Engineer: The target is a single-stranded DNA-binding protein from Cyanophyceae: MNNVMIIGHLGGDPEVKYFESGACTSRMLVYLNERYMKNGERQESTHRIPVEVWGKSAEYVANYLRQGSHVAVMGSLTEARWTDQATGENRSRLMVKALRVDNLTPKAGDQANDDNDGYEDEEF

The starting nanobody, numbered sequentially along its chain, is: QVQLVESGGGLAKPGGSLRLSCVATGTLLSKYDAGWYRQAPGKDRELVAEILRIGSTLYADSVKGRFTISRDDAKNAVYLQMSDLKSEDTAVYYCNIVDDFAAMFSGSRIEYWGQGTRVTVSS

Structure prediction before any mutation:
């Protein structure tokens, strides 16, 4: 089983890439807050989670999400591999391959009836 | 292109206060995580405080409770309010901004540094 579910905010605008095959990917950096107690004091730590999504969801993300968007991501852990341009070394990093990206950002002036008023698809 | 200009350093007495400012030009600060570092003579540069673009902060243990980092994205500026200054706070203070987006996938970290502003706390 390989399932990841996170909620956070985009640290920047999604980066979209189109391939000659017609494939589309969007990349996001999701900022994730964790709150906890240490020595009786409230603490906060932030994690930055790389997320990639493909296909129709990639186009949605590129068109409708931006820096500061509040998102829920469901997907799986994967290993991205590349060659570091500065050093020539092979590198790898765990990231989330998203199956679903939900926009949780309230629209100005809207009621929540289209947001979560049935199914996610009505909220695009 | 992108420049960071620090100001507000100078001489202070122990227990005193200073406010450092760092103004970014050539970019929008809102796209970056920001921080203050310091380097005392003969020492390595060390993190003092960090403020992420979402507002979360992190402080070195040696300054926690005495220093406060803040950002004003509308003024394109990062600040370090230093209170209860000690002689060990004497150093050159550097402003830094970072975007790790590309580095988290397959690119390089985008990073800029200021020239530094000197803080001297006389005992």
């Amino acid at each position: 089983m390989n399932n990841v579910m996170i909620i956070g905010h985009l640290g920047g605008d999604p980066e979209v890439k189109y391939f000659e095959s017609g494939a589309c990917t969007s990349r996001m950096l999701v900022y994730l807050n964790e709150r906890y107690m240490k020595n009786g004091e409230r603490q906060e730590s932030t994690h930055r989670i790389p997320v990639e999504v493909w296909g129709k969801s990639a186009e949605y993300v590129a068109n409708y999400l931006r820096q500061g968007s509040h998102v829920a991501v469901m997907g799986s852990l994967t290993e991205a591999r590349w060659t570091d341009q500065a050093t020539g070394e092979n590198r790898s990093r765990l990231m989330v391959k998203a199956l679903r990206v939900d926009n949780l950002t309230p629209k100005a002036g809207d009621q929540a009836n289209d947001d979560n008023d049935g199914y996610e698809d009505e909220e695009f | 292109q992108v420049q960071l200009v620090e100001s507000g350093g100078g001489l202070a007495k122990p227990g005193g206060s200073l406010r450092l400012s760092c103004v970014a030009t050539g970019t929008l600060l809102s796209k970056y995580d920001a921080g203050w570092y310091r380097q005392a003579p003969g020492k390595d540069r060390e993190l003092v405080a960090e403020i992420l673009r979402i507002g979360s902060t992190l402080y070195a243990d040696s300054v926690k409770g005495r220093f406060t980092i803040s950002r004003d994205d509308a003024k394109n500026a990062v600040y370090l309010q230093m209170s209860d200054l000690k002689s060990e706070d004497t150093a050159v203070y550097y402003c830094n901004i970072v975007d790790d987006f590309a580095a988290m996938f397959s690119g390089s970290r985008i990073e800029y540094w200021g020239q530094g502003t000197r803080v001297t706390v006389s005992s």

Analyst: All structures and binding effects here are computed estimates, untested by experiment.

Engineer: What does I54V+S56N+S108D do to the nanobody?

Analyst: It is predicted to weaken binding. In CDR2, Ile54 originally rests against the target's Tyr31 and Ser56 hydrogen-bonds to its Asn33 and Thr46, while Ser108 in CDR3 has no stable contact. The design yields no reliable pose, and no single replacement can be blamed.

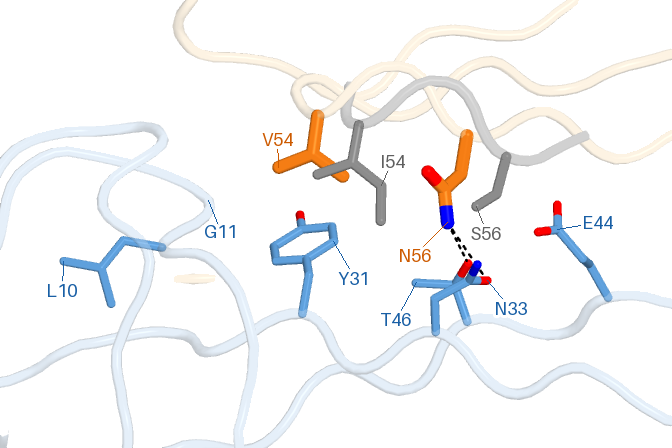
S56N and I54V near target Tyr31, Asn33 and Thr46, with old side chains gray, new ones orange and target residues blue. The close-ups each come from a single predicted structure, whose polar contacts are dashed; a bond that most other predictions lack is treated as absent in the text.

Engineer: What about M104W in CDR3?

Analyst: The calculation disfavors it. Met104 lies against the target's Leu29, Arg48, Pro50 and Arg93, with a backbone hydrogen bond to Arg93. Tryptophan gains Met95 but loses Leu29 and Arg48, and the backbone bond shifts to Arg27. A rigid ring may fit less well than flexible methionine.

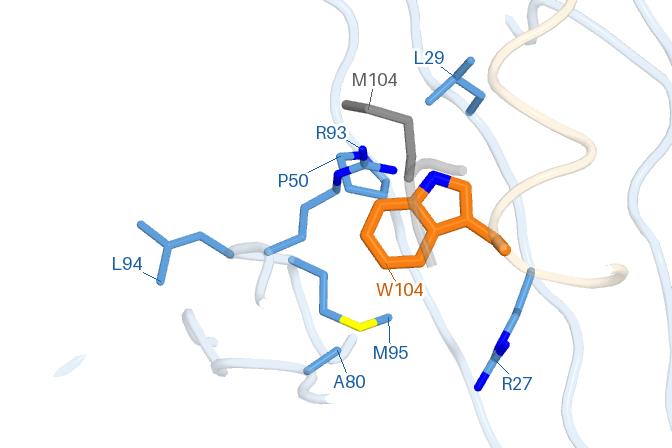
M104W near target Arg27, Pro50, Arg93 and Met95, with the old binder overlaid on the new pose.

Engineer: And A102R, in the same loop?

Analyst: It scores level with the parent sequence, which stays. Alanine has no lasting contact, whereas arginine forms a salt bridge with the target's Glu15. The cost of desolvating the charges may offset their attraction.

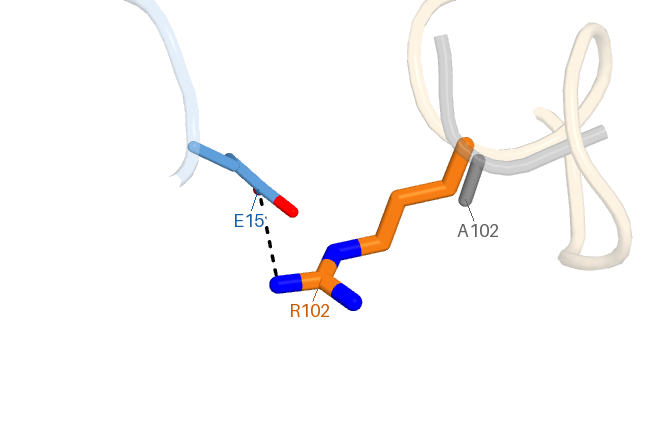
A102R with target Glu15.

Engineer: How does D100M fare?

Analyst: It scores below the parent sequence. Methionine still touches the target's Arg48 but cannot keep aspartate's salt bridge, which the binder's Glu50 takes up. Binder Arg53 also loses its hydrogen bond to target Tyr31, and Phe101 and Ser106 slip off target Leu29 and Trp82, respectively. The charge may help position CDR3.

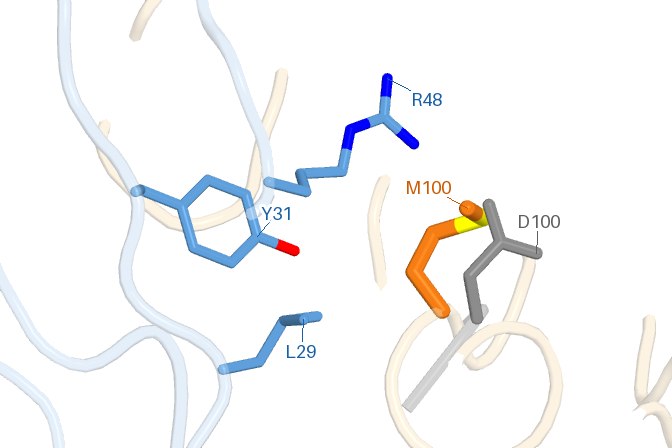
D100M with target Leu29, Tyr31 and Arg48.

Engineer: What happens with S56T+L58H+D100M?

Analyst: This design is predicted to strengthen binding and becomes the parent sequence. In CDR2, Leu58 has no stable contact, but histidine lies along the target's Glu44 and Ser45 and hydrogen-bonds to Thr46. Thr56 only grazes serine's former partners, and Met100 again touches Arg48 without a salt bridge. Binder Ser30 loses its backbone bond to target Gln67, and Arg53 leaves target Tyr31. His58 plausibly outweighs these losses, though no design isolates it.

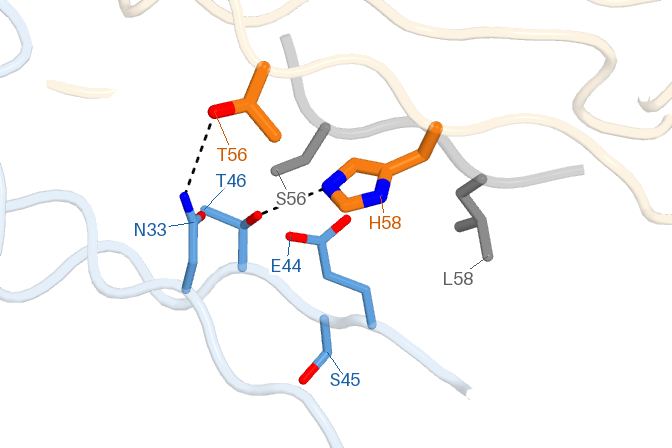
L58H and S56T with target Asn33, Glu44, Ser45 and Thr46.

Engineer: What of T57V+F101Y+G107R?

Analyst: It scores far below the parent sequence. Position 57 stays out of contact. At 101, tyrosine adds a hydrogen bond to the target's Glu15 but loses phenylalanine's contact with Met28. Arg107 leans on target Trp82, which glycine only brushes, and binder Met104 loses its backbone bond to target Arg93. CDR3 may be displaced, but the responsible replacement is unclear.

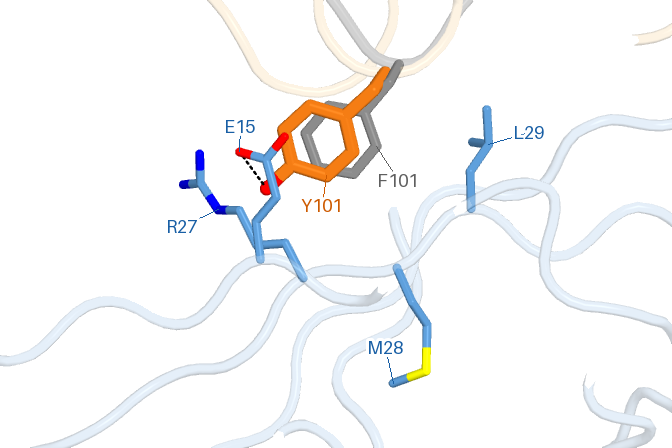
F101Y with target Glu15, Arg27 and Met28.

Engineer: And R53Y+M104Y+S106V?

Analyst: The calculation strongly disfavors it and finds no dependable pose. In the parent sequence, Arg53 bonds to the target's Gly11 and Gln67, Met104 sits against its Leu29, Pro50 and Arg93, and Ser106 skims its Trp82 and Arg93. Another ring at 104 could be a poor fit, but the effects cannot be separated.

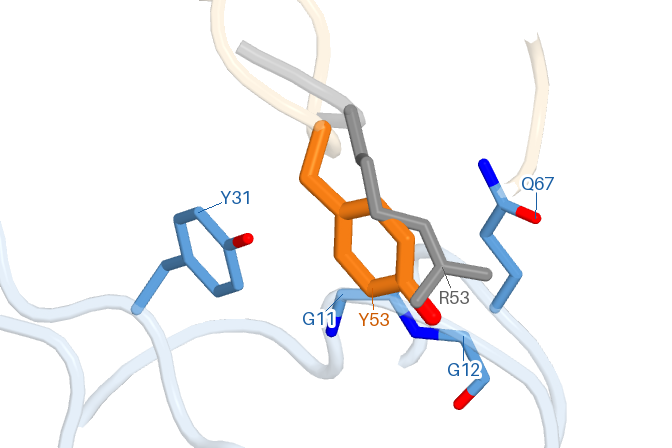
R53Y overlaid on the parent pose, near target Gly11, Tyr31 and Gln67.

Engineer: What does R53T do?

Analyst: It is predicted to strengthen binding greatly, and it is carried forward. Like arginine, threonine nestles against the target's Gly11 and hydrogen-bonds to its backbone, while the binder's main chain holds Gln67. Binder Ser30 regains its backbone bond to target Gln67, and framework Lys64 gains a hydrogen bond to target Gln43. A compact polar side chain may do the same job while letting the nanobody settle better.

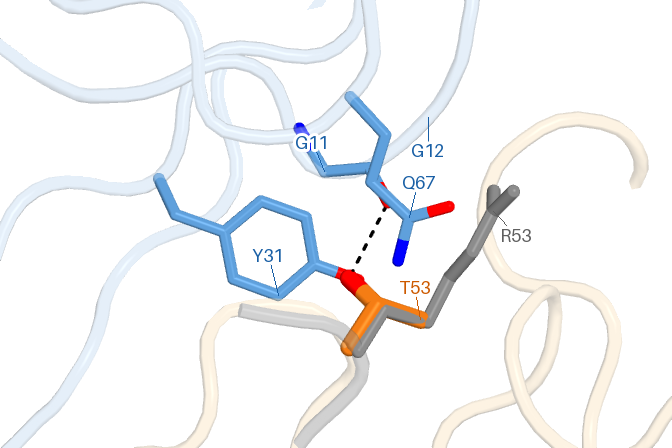
R53T with target Gly11, Tyr31 and Gln67.

Engineer: How does A102R behave in this background?

Analyst: The score is essentially unchanged, so alanine stays. Arginine again adds a salt bridge to the target's Glu15, with no evident predicted benefit.

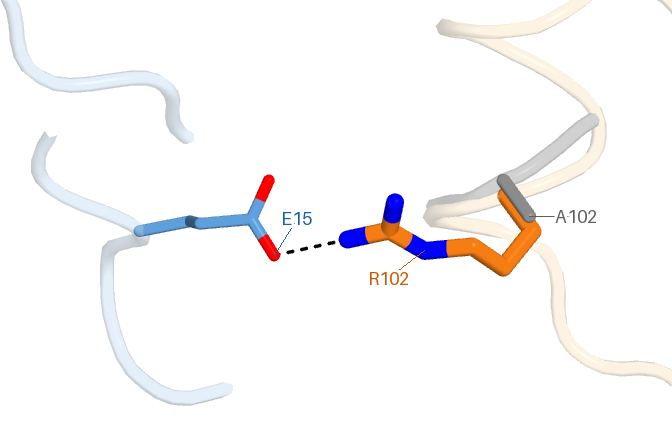
A102R beside target Glu15.

Engineer: What about I54L?

Analyst: Predicted binding weakens sharply. Ile54 rests against the target's His9 and Tyr31, whereas the leucine design has no trustworthy pose. The two residues are isomers, so shape probably matters, perhaps isoleucine's branching next to the backbone.

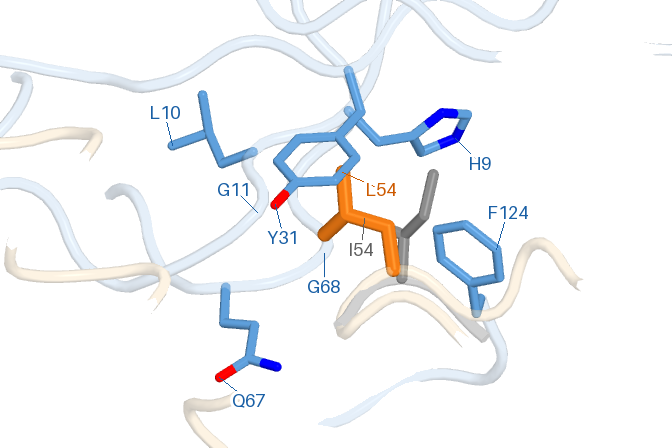
I54L overlaid on the parent pose, near target His9 and Tyr31.

Engineer: And L52V+T53G+F105L?

Analyst: It falls far below the parent sequence, with no reliable pose. Leu52 normally touches the target's Tyr31 and Thr46, Thr53 holds its Gly11, and Phe105 spans its Arg27, Met28, Pro50, Val51 and Met95. Every replacement shrinks a contacting side chain, so lost packing is a likely shared cause.

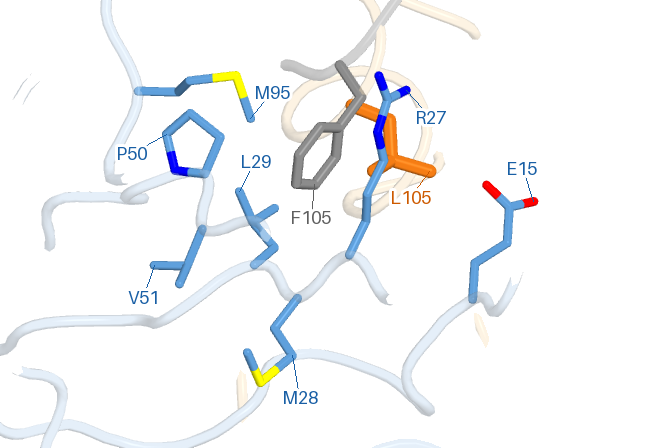
F105L overlaid on the parent pose, near target Arg27, Met28, Pro50, Val51 and Met95.

Engineer: How does A34S in CDR1 compare?

Analyst: It scores about the same and is not kept. Neither alanine nor serine makes a lasting target contact.

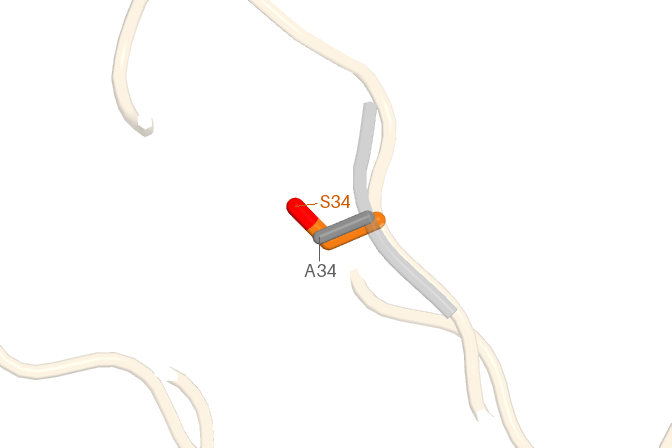
A34S, with no target residue close enough to draw.

Engineer: What about L29V+S30R+I54V?

Analyst: The calculation is indifferent, so the parent sequence stands. Binder position 29 stays out of contact, and Arg30 keeps serine's backbone bond to the target's Gln67. Valine, branched like isoleucine, preserves the contacts with target His9 and Tyr31. Binder His58 loses a hydrogen bond to the backbone of target Glu44, without apparent cost.

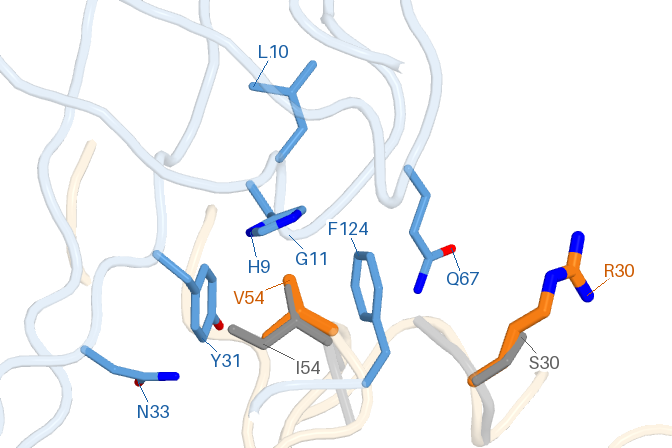
I54V and S30R with target His9, Tyr31 and Gln67.

Engineer: And S30R alone?

Analyst: It scores on a par with the parent sequence and is not retained. Arginine keeps the backbone bond to the target's Gln67 and adds a side-chain bond, which may be worth little in competition with water.

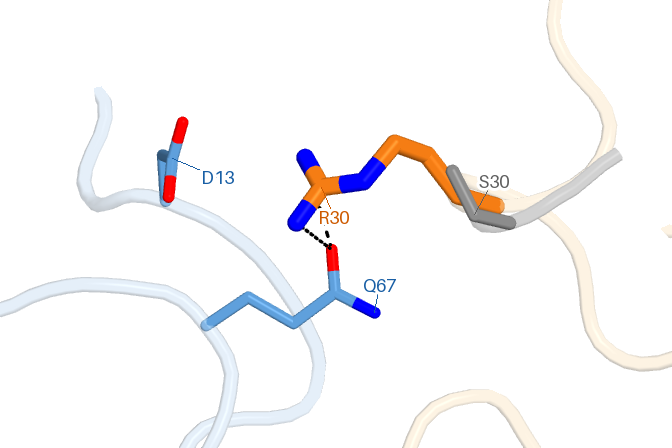
S30R with target Asp13 and Gln67.

Engineer: What does F101L do?

Analyst: It is predicted to weaken binding. Phenylalanine covers the target's Glu15, Arg27 and Met28, while leucine reaches only Met28, and binder His58 loses its bond to target Glu44. The flat ring probably suits the aliphatic stems of those charged side chains.

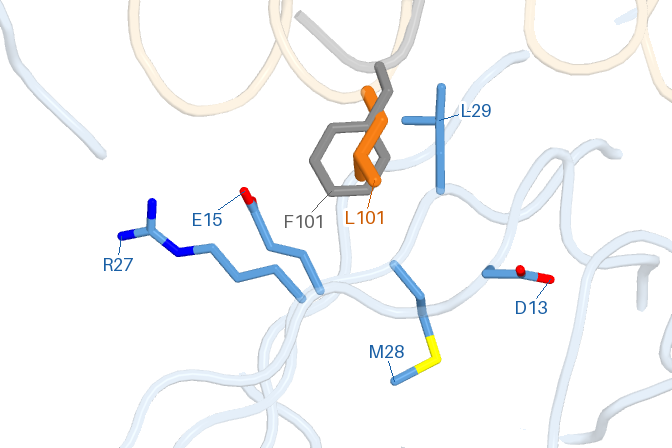
F101L with target Glu15, Arg27 and Met28.

Engineer: How about D33Y+T53Y+F101D?

Analyst: It is heavily disfavored, and no credible pose emerges. D33Y removes the CDR1 aspartate that hydrogen-bonds to the target's Tyr31 and pairs with its Arg48. T53Y puts bulk where threonine meets target Gly11, and F101D swaps a ring for a negative charge near target Glu15. Any of these could contribute.

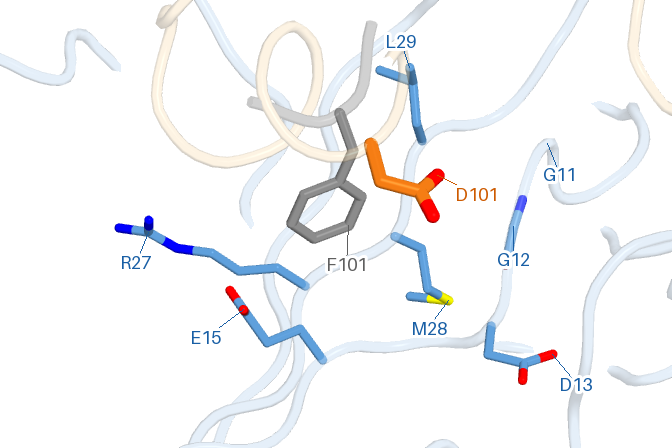
F101D overlaid on the parent pose, near target Glu15, Arg27 and Met28.

Engineer: And S30R+A34S+I54V?

Analyst: It scores much like the parent sequence, which remains. Arg30 adds its side-chain bond to the target's Gln67, Ser34 makes no stable contact, and Val54 keeps target His9 and Tyr31. Binder Thr56, His58 and Lys64 lose hydrogen bonds to target Asn33, Glu44 and Gln43, respectively. The contacts do not explain why the score holds.

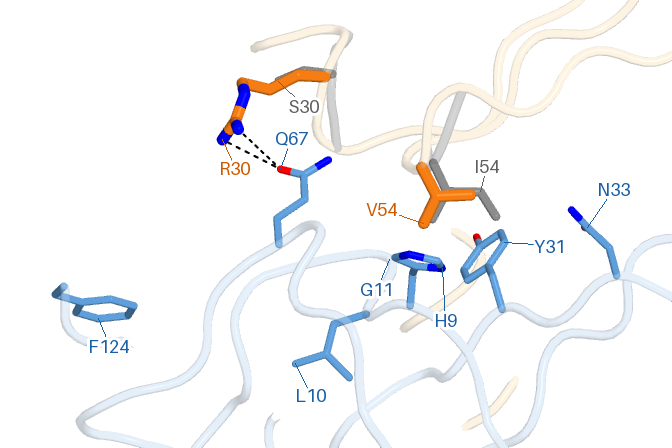
I54V and S30R near target His9, Tyr31 and Gln67.

Engineer: Which design is best overall?

Analyst: The one carrying R53T+S56T+L58H+D100M, which scores far above the start and has a confidently predicted interface: QVQLVESGGGLAKPGGSLRLSCVATGTLLSKYDAGWYRQAPGKDRELVAEILTIGTTHYADSVKGRFTISRDDAKNAVYLQMSDLKSEDTAVYYCNIVDMFAAMFSGSRIEYWGQGTRVTVSS

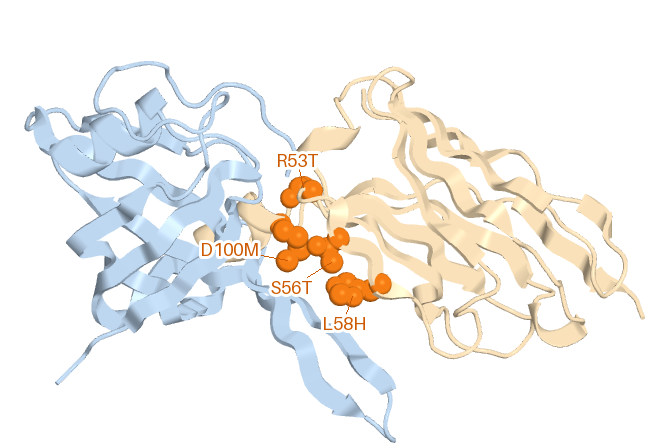
The final complex, with the target pale blue, the binder pale orange and side chains that differ from the start as orange spheres.

Engineer: What does this target want from a binder?

Analyst: In CDR2, the predictions favor compact, polar Thr53 against the target's Gly11, and a beta-branched hydrophobic residue at 54 against its His9 and Tyr31. The best design also places His58 along target Glu44 to Thr46, Thr56 by target Asn33, and Leu52 and acidic Asp33 on target Tyr31, with Asp33 also pairing with Arg48. Their individual contributions are not isolated.

In CDR3, they favor aromatic Phe101 over target Glu15, Arg27 and Met28, and flexible Met104 against target Leu29, Pro50 and Arg93, with Phe105 packed alongside. Met100 is favored only in combination with Thr56 and His58.

The calculations argue against leucine at 54 or 101, tryptophan at 104, and shrinking or enlarging several contacting side chains at once. Arginine at 30 or 102 adds polar contacts without any clear predicted gain.